# Reshaping a nanobody interface against SdhE

The starting design was a 117-residue nanobody modelled against a largely helical surface of the FAD assembly factor SdhE from an unclassified Sandarakinorhabdus.

Target sequence: MSHDHRLRRLNFRAWHRGTKEADLLIGGFATRYAAGWNDAELRWFEAILDEQDVDVMGWAFGTIAVPPAFQGPLMDDLKKLDYVAVAMR

Starting nanobody: EVQLVESGGGLVQPGGSLRLSCAASGGTSDPDIMGWFRQAPGKEREFVAAIFLLSGKAAYADSVKGRFTISADNSKNTAYLQMNSLKPEDTAVYYCAKNSDGRGADWGQGTLVTVSS

Predicted starting complex, target first:
């Protein structure tokens, strides 16, 4: 799978979570950051997309403890929430 | 159709405070996001703050963190922006926005905030 095809697939998955808040948070995050990600960062996010939205949202909002496997700089960015601006532009 | 009406703008001295309100009417009641953007003359509209209406969680631009607080009263369909420690660079028309259907945002008419020494 080409890098561009992989990015298009993950953006589609990120924006089709099934609730407006999850779409805006997870989709907005992908839209803001994904183009600059290397392979390890893409794998991290693809693993995030396999998790339940209630858990991902809870990690981002700080209401659920982040599992060690997901901790790191990208999780720190997810917690900033400012990327939701891309959906409101 | 969603209608958004901003209020609370005005002239204030540096270091002062203002509280903006944005009352929403019409549209759906689905949980969504409300926010504030601002536009100074000759500049692009920039993000200020947003709040997730279901969770109550807020996001802020770096330039306003620690000085501005966004909140919402879902029973009144109203979002608020408390602006403290205002600086001349905060001078702008402030626009309320609401994303109801993922098709982009509905916008208010704007309220002018002038911070002048």
């Amino acid at each position: 799978m080409s890098h561009d095809h992989r990015l298009r697939r993950l953006n589609f998955r990120a924006w089709h979570r099934g609730t407006k808040e999850a779409d805006l948070l997870i989709g907005g995050f992908a839209t803001r950051y994904a183009a600059g990600w290397n392979d390890a960062e893409l794998r991290w996010f693809e693993a995030i997309l396999d998790e339940q939205d209630v858990d991902v949202m809870g990690w981002a909002f700080g209401t659920i403890a982040v599992p060690p496997a997901f901790q790191g700089p990208l999780m720190d960015d997810l917690k900033k929430l400012d990327y939701v601006a891309v959906a409101m532009r | 159709e969603v209608q958004l009406v901003e209020s609370g703008g005005g002239l204030v001295q540096p270091g002062g405070s203002l509280r903006l309100s944005c009352a929403a009417s019409g549209g759906t009641s689905d949980p969504d996001i409300m926010g504030w953007f601002r536009q100074a003359p000759g500049k692009e509209r920039e993000f200020v703050a947003a709040i997730f209406l279901l969770s109550g969680k807020a996001a802020y631009a770096d330039s306003v963190k620690g000085r501005f607080t966004i909140s919402a009263d879902n029973s009144k369909n109203t979002a608020y922006l408390q602006m403290n420690s205002l600086k001349p660079e905060d001078t702008a028309v402030y626009y309320c926005a609401k994303n109801s259907d993922g098709r982009g945002a509905d916008w208010g008419q704007g309220t002018l905030v002038t911070v002048s020494s």

Numbering runs sequentially along each chain, without an antibody scheme, and residues belong to the binder unless marked as the target's. In CDR1, Asp32 lay against target Lys20, and Ile33 against target Leu24, Val84 and Met88. In CDR2, Phe52 nestled among target Glu21, Leu25, Phe61 and Val84. CDR3 reached target Lys20, Ala87 and Met88, while framework Phe37 and Phe47 met around target Ala85.

All structures and outcomes came from computed predictions of the interface, not from measurements.

## Trial 1: Pro31Ile, Ser55Ala, Asn99Val

These changes were predicted to be roughly neutral, so the starting design remained the running best. Ile31 made no lasting contact, and Ala55 met target Phe61 as serine had. Val99 traded a hydrogen bond to the backbone of target Ala87 for contact with target Leu24 and Met88, possibly an even exchange.

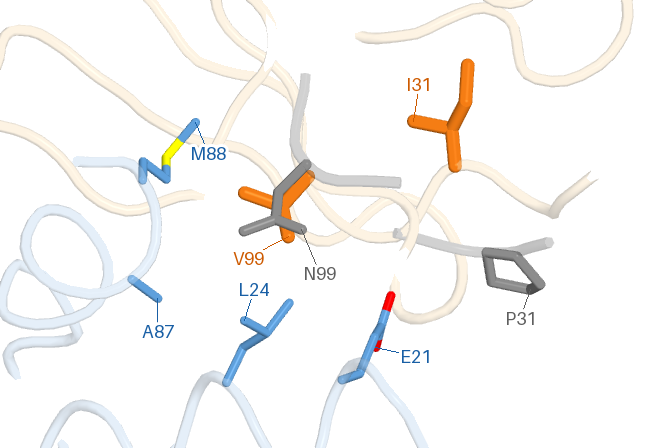
Asn99Val and Pro31Ile, with old side chains gray, new ones orange, and target Glu21, Leu24, Ala87 and Met88 blue. Throughout, dashed lines are the polar contacts of just the one model drawn; the text goes by what most predictions agree on, which may be fewer bonds.

## Trial 2: Ile33Val, Phe52Val

This pair was predicted to be strongly deleterious, and the nanobody could no longer be placed reliably. Both side chains shrank, probably leaving the hydrophobic surface around target Leu24, Leu25 and Val84 poorly covered.

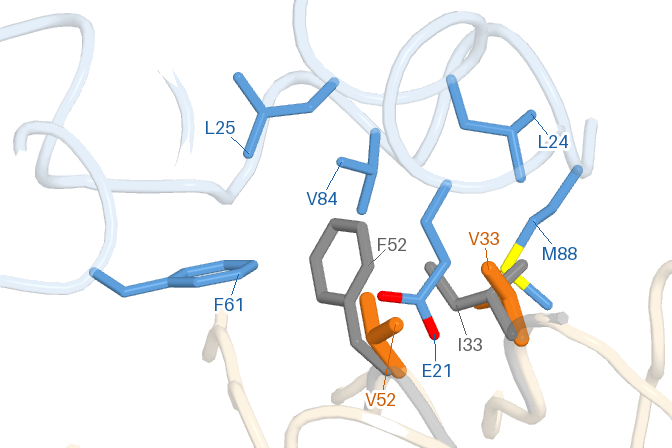
Phe52Val and Ile33Val laid onto the earlier pose, with target Leu24, Leu25, Phe61 and Val84.

## Trial 3: Ile33Leu, Lys57Arg, Asn99Arg

The predicted effect was beneficial, and all three changes entered the running best. Leu33 kept isoleucine's partners, and Arg57 stayed against target Phe61. In CDR3, Arg99 preserved the hydrogen bond to the backbone of target Ala87 while also resting against that residue and target Leu24. Elsewhere, Asp30 gained a backbone hydrogen bond with target Lys20. Arginine's ability to combine packing with hydrogen bonding may have helped, but no change was tested alone.

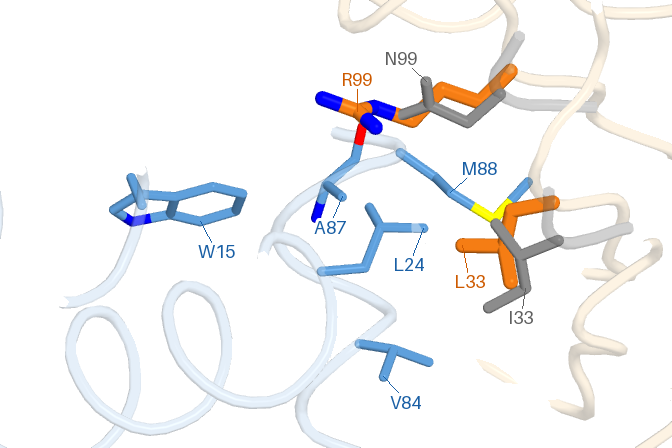
Ile33Leu and Asn99Arg with target Trp15, Leu24, Val84, Ala87 and Met88.

## Trial 4: Asp30Ser, Asp32Tyr, Asp101Trp

Together these were predicted to be severely deleterious. Asp30 and Asp101 had both formed salt bridges with target Lys20. Ser30 lost steady contact, Trp101 merely leaned on the lysine, and Tyr32 retained aspartate's neighbours. Removing three negative charges near a positive residue was a plausible cause, as was tryptophan's bulk.

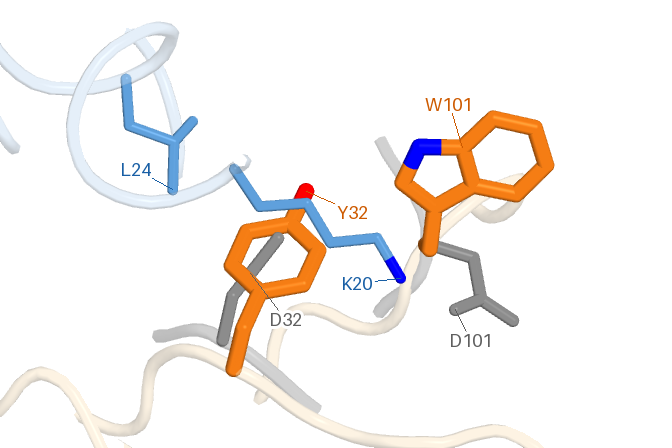
Asp32Tyr and Asp101Trp with target Lys20 and Leu24.

## Trial 5: Pro31Ser, Asp32Tyr, Ala105Ser

This combination was predicted to be beneficial and was carried forward. Ser105 in CDR3 kept alanine's contact with target Met88 and added a hydrogen bond to its backbone. Tyr32 lay against target Lys20, while Ser31, like proline, had no steady partner. The new bond may have helped offset the loss of Asp30's bonds to target Lys20. Evidently, Asp32Tyr, shared with the previous trial, could be tolerated in different company.

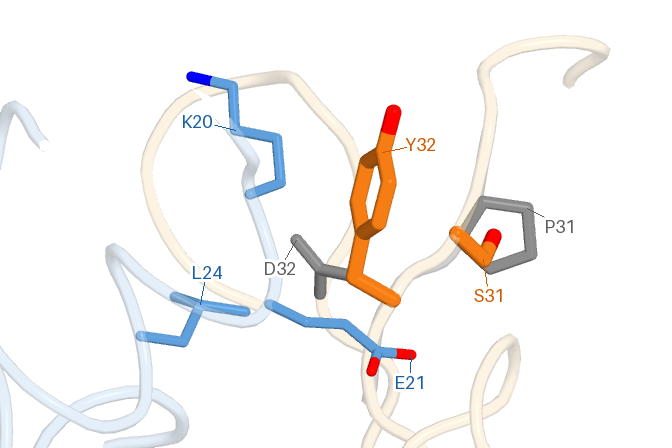
Asp32Tyr and Pro31Ser with target Lys20, Glu21 and Leu24.

## Trial 6: Leu33Phe, Phe52Trp

A strongly deleterious effect was predicted, with no dependable binding geometry. Leu33 had fitted against target Leu24 and Met88, and Phe52 against the adjoining patch. Enlarging both may have overcrowded the interface.

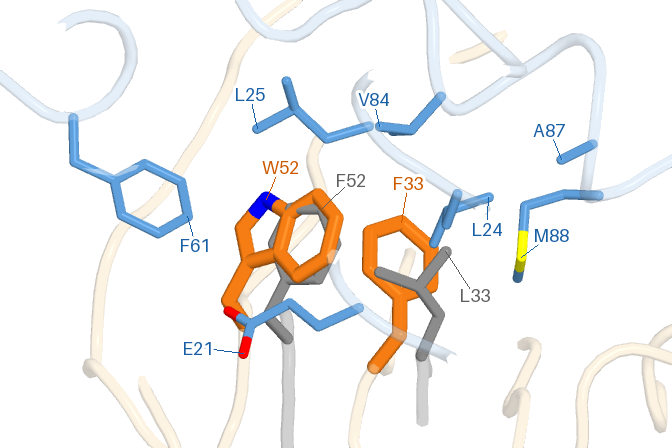
Phe52Trp and Leu33Phe with target Leu24, Leu25, Phe61 and Met88.

## Trial 7: Leu33Lys, Phe52Tyr, Leu54Met

These changes were predicted to be highly deleterious and left the binder's placement uncertain. A charge at 33 and a hydroxyl at 52 would probably be costly to bury against mostly nonpolar target residues. The effect of replacing Leu54, beside target Glu21, could not be separated.

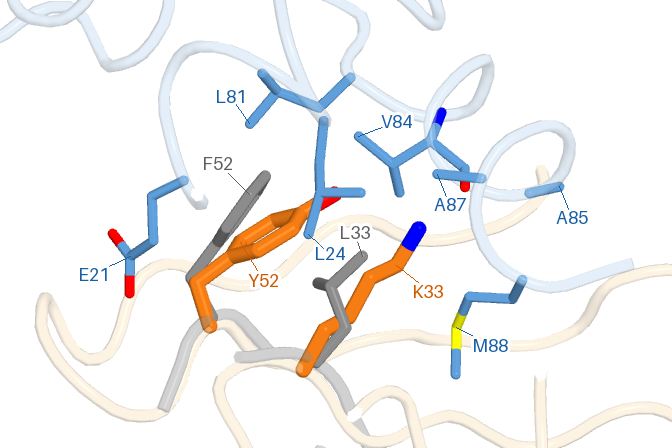
Phe52Tyr and Leu33Lys superimposed on the earlier pose, with target Glu21, Leu24, Val84 and Met88.

## Trial 8: Leu54Lys, Ser100Gly

Predicted to be beneficial, this pair joined the running best. Lys54 only grazed target Glu21, where leucine had packed and made a backbone hydrogen bond. Gly100 brushed target Lys20, whereas serine had lacked a steady partner. Leu33 regained target Val84, but Ser55 lost a backbone hydrogen bond to target Glu21, and Asp101 lost its salt bridge. These contacts did not readily explain the gain.

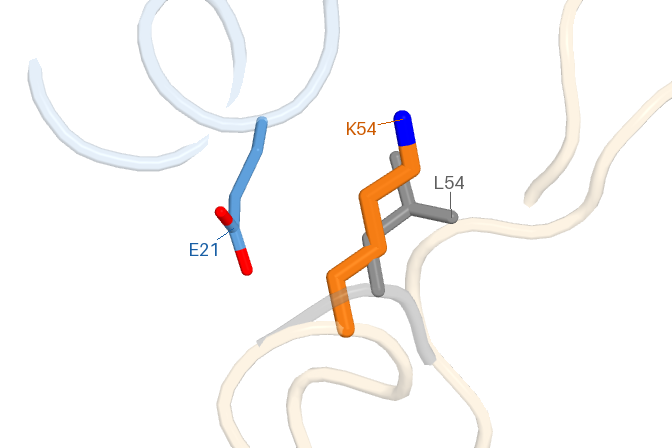
Leu54Lys with target Glu21.

## Trial 9: Phe52Trp

On its own, this change was predicted to be deleterious. Tryptophan kept all of phenylalanine's partners and added target Leu24, but Ser55 lost contact with target Phe61. The larger ring may have displaced its own loop, so touching more residues need not mean fitting better.

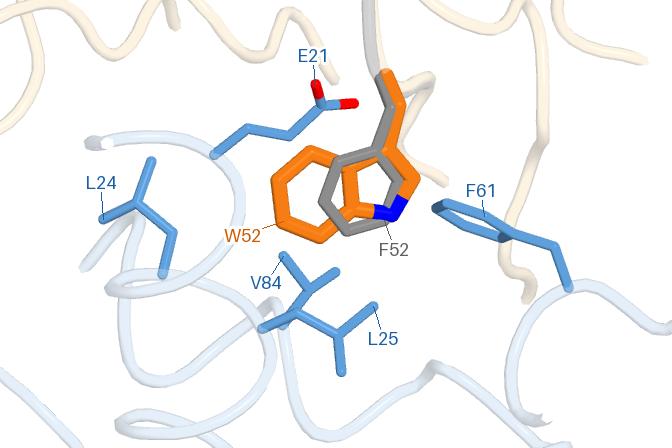
Phe52Trp with target Glu21, Leu24, Leu25, Phe61 and Val84.

## Trial 10: Phe52Lys

Lysine was predicted to be severely deleterious, and no reliable complex emerged. Although target Glu21 offered an opposite charge, that apparently could not replace an aromatic ring against target Leu25, Phe61 and Val84.

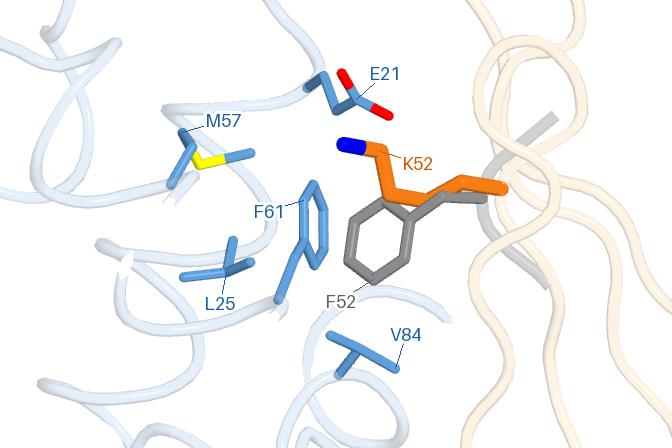
Phe52Lys laid onto the earlier pose, with target Glu21, Leu25, Met57, Phe61 and Val84.

## Trial 11: Phe52Glu, Arg57Val, Gly102Asn

The predicted outcome was strongly deleterious, with no trustworthy placement. Glutamate would bring a negative charge into a hydrophobic site beside target Glu21, a likely penalty. Shortening Arg57, which had met target Phe61, or enlarging Gly102 near target Lys20 may also have contributed.

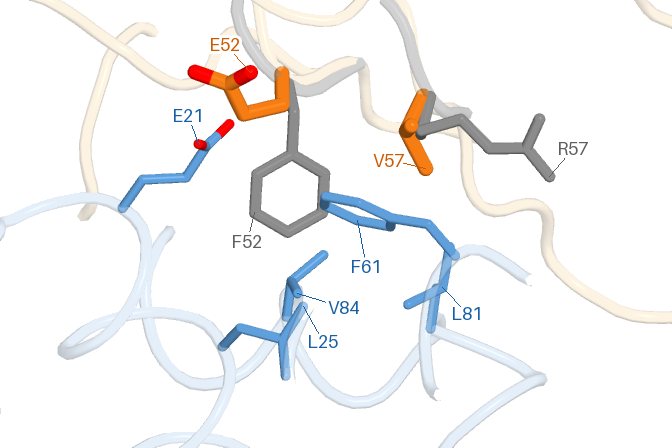
Phe52Glu and Arg57Val overlaid on the earlier pose, with target Glu21, Leu25, Phe61 and Leu81.

## Trial 12: Tyr32Phe, Phe52Gly, Ala58Asn

This set was predicted to be highly deleterious, leaving the binding geometry unresolved. Deleting the ring at 52 was the likeliest cause. However, position 32 also lost its hydroxyl near target Lys20, and position 58 grew near target Leu81.

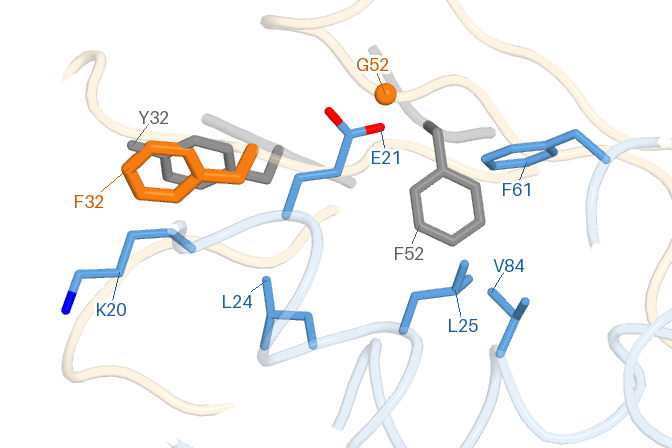
Tyr32Phe and Phe52Gly with target Lys20, Leu24, Leu25 and Phe61.

## Trial 13: Tyr32Trp, Asp101Arg

A large deleterious effect was predicted. Trp32 still met target Lys20 and Leu24, and Arg101, like aspartate, only skimmed the lysine. However, Leu33 lost target Val84, and Ser55 lost target Phe61. Extra bulk or charge repulsion at the edge may have shifted the central packing.

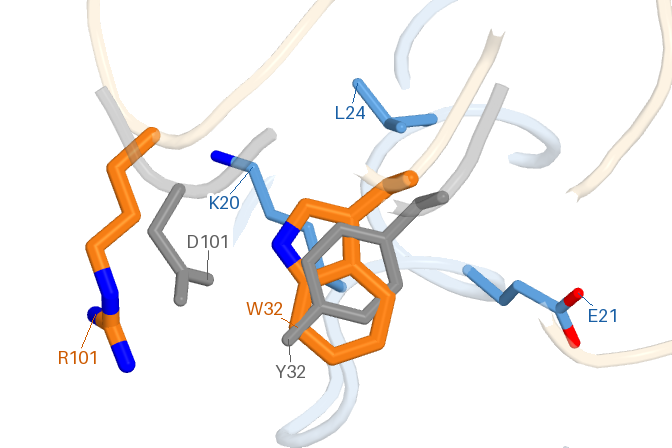
Tyr32Trp and Asp101Arg with target Lys20, Glu21 and Leu24.

## Trial 14: Asp101Glu

This change was predicted to be essentially neutral and was not kept. Both acids made only glancing contact with target Lys20, suggesting that a little extra length hardly mattered when the charge was preserved.

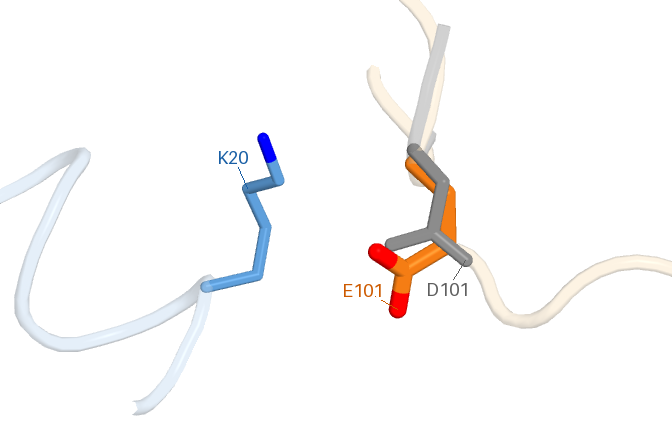
Asp101Glu with target Lys20.

## Trial 15: Ser55Phe

Phenylalanine was predicted to be beneficial and became part of the running best. Serine at this CDR2 position had touched target Phe61, whereas the ring also reached target Glu21 and Met57. Tyr32 gained contact with target Glu21 too. The benefit probably came from extending hydrophobic coverage beside Phe52, since methionine and phenylalanine both make good partners for an aromatic ring.

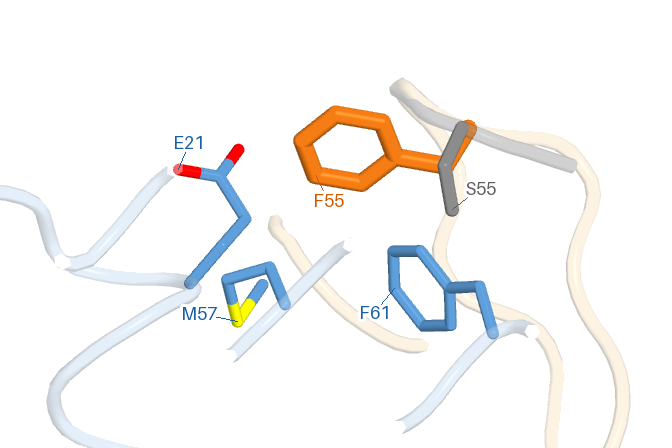
Ser55Phe with target Glu21, Met57 and Phe61.

## Trial 16: Lys54Ile, Arg57Tyr

The pair was predicted to be strongly deleterious and was discarded. Ile54 packed against target Glu21, which gained backbone hydrogen bonds from positions 53 to 55. Tyr57 kept target Phe61 and reached target Thr63. Meanwhile, Leu33, Phe37 and Phe47 lost target Val84, Ala85 and Asp82, respectively. CDR2 may have drawn closer at the expense of CDR1 and the framework.

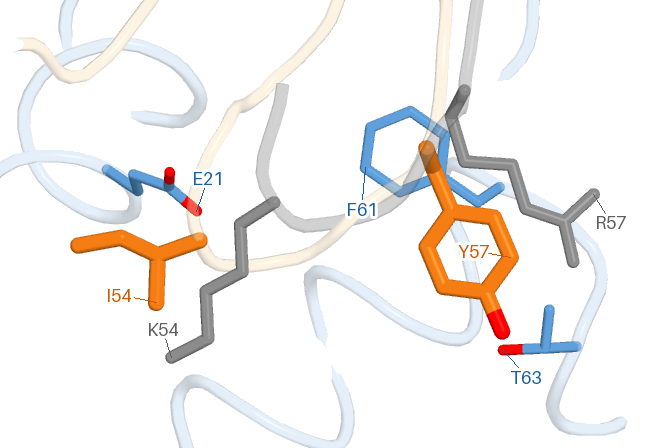
Arg57Tyr and Lys54Ile with target Glu21, Phe61 and Thr63.

## The overall best design

The design from trial 15 was best overall, with a confidently modelled interface predicted to be far better than the original. It carried Pro31Ser, Asp32Tyr, Ile33Leu, Leu54Lys, Ser55Phe, Lys57Arg, Asn99Arg, Ser100Gly and Ala105Ser.

Final sequence: EVQLVESGGGLVQPGGSLRLSCAASGGTSDSYLMGWFRQAPGKEREFVAAIFLKFGRAAYADSVKGRFTISADNSKNTAYLQMNSLKPEDTAVYYCAKRGDGRGSDWGQGTLVTVSS

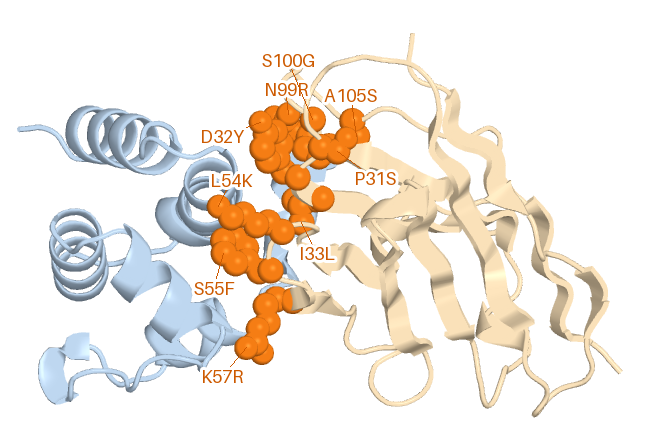
The final complex, with the target pale blue, the binder pale orange, and side chains differing from the start as orange spheres.

## What this target wants from a binder

The predictions favored a closely fitted hydrophobic centre: Phe52 against target Leu25, Phe61 and Val84, Phe55 against target Met57 and Phe61, and aliphatic Leu33 against target Leu24, Val84 and Met88. Framework Phe37 and Phe47 extended this surface around target Ala85.

Around that centre, they favored Arg99 and Ser105 hydrogen bonding to the backbone of target Ala87 and Met88, with Tyr32 against target Lys20 and Arg57 against target Phe61. These arrived in groups, so their individual value was less certain than that of Phe55.

The predictions argued against replacing Phe52, since every variant that did so fared worse. More tentatively, they disfavored shrinking, enlarging or charging position 33, replacing the acid at 101 with a bulky or positive residue, and gaining CDR2 contacts at the cost of framework packing.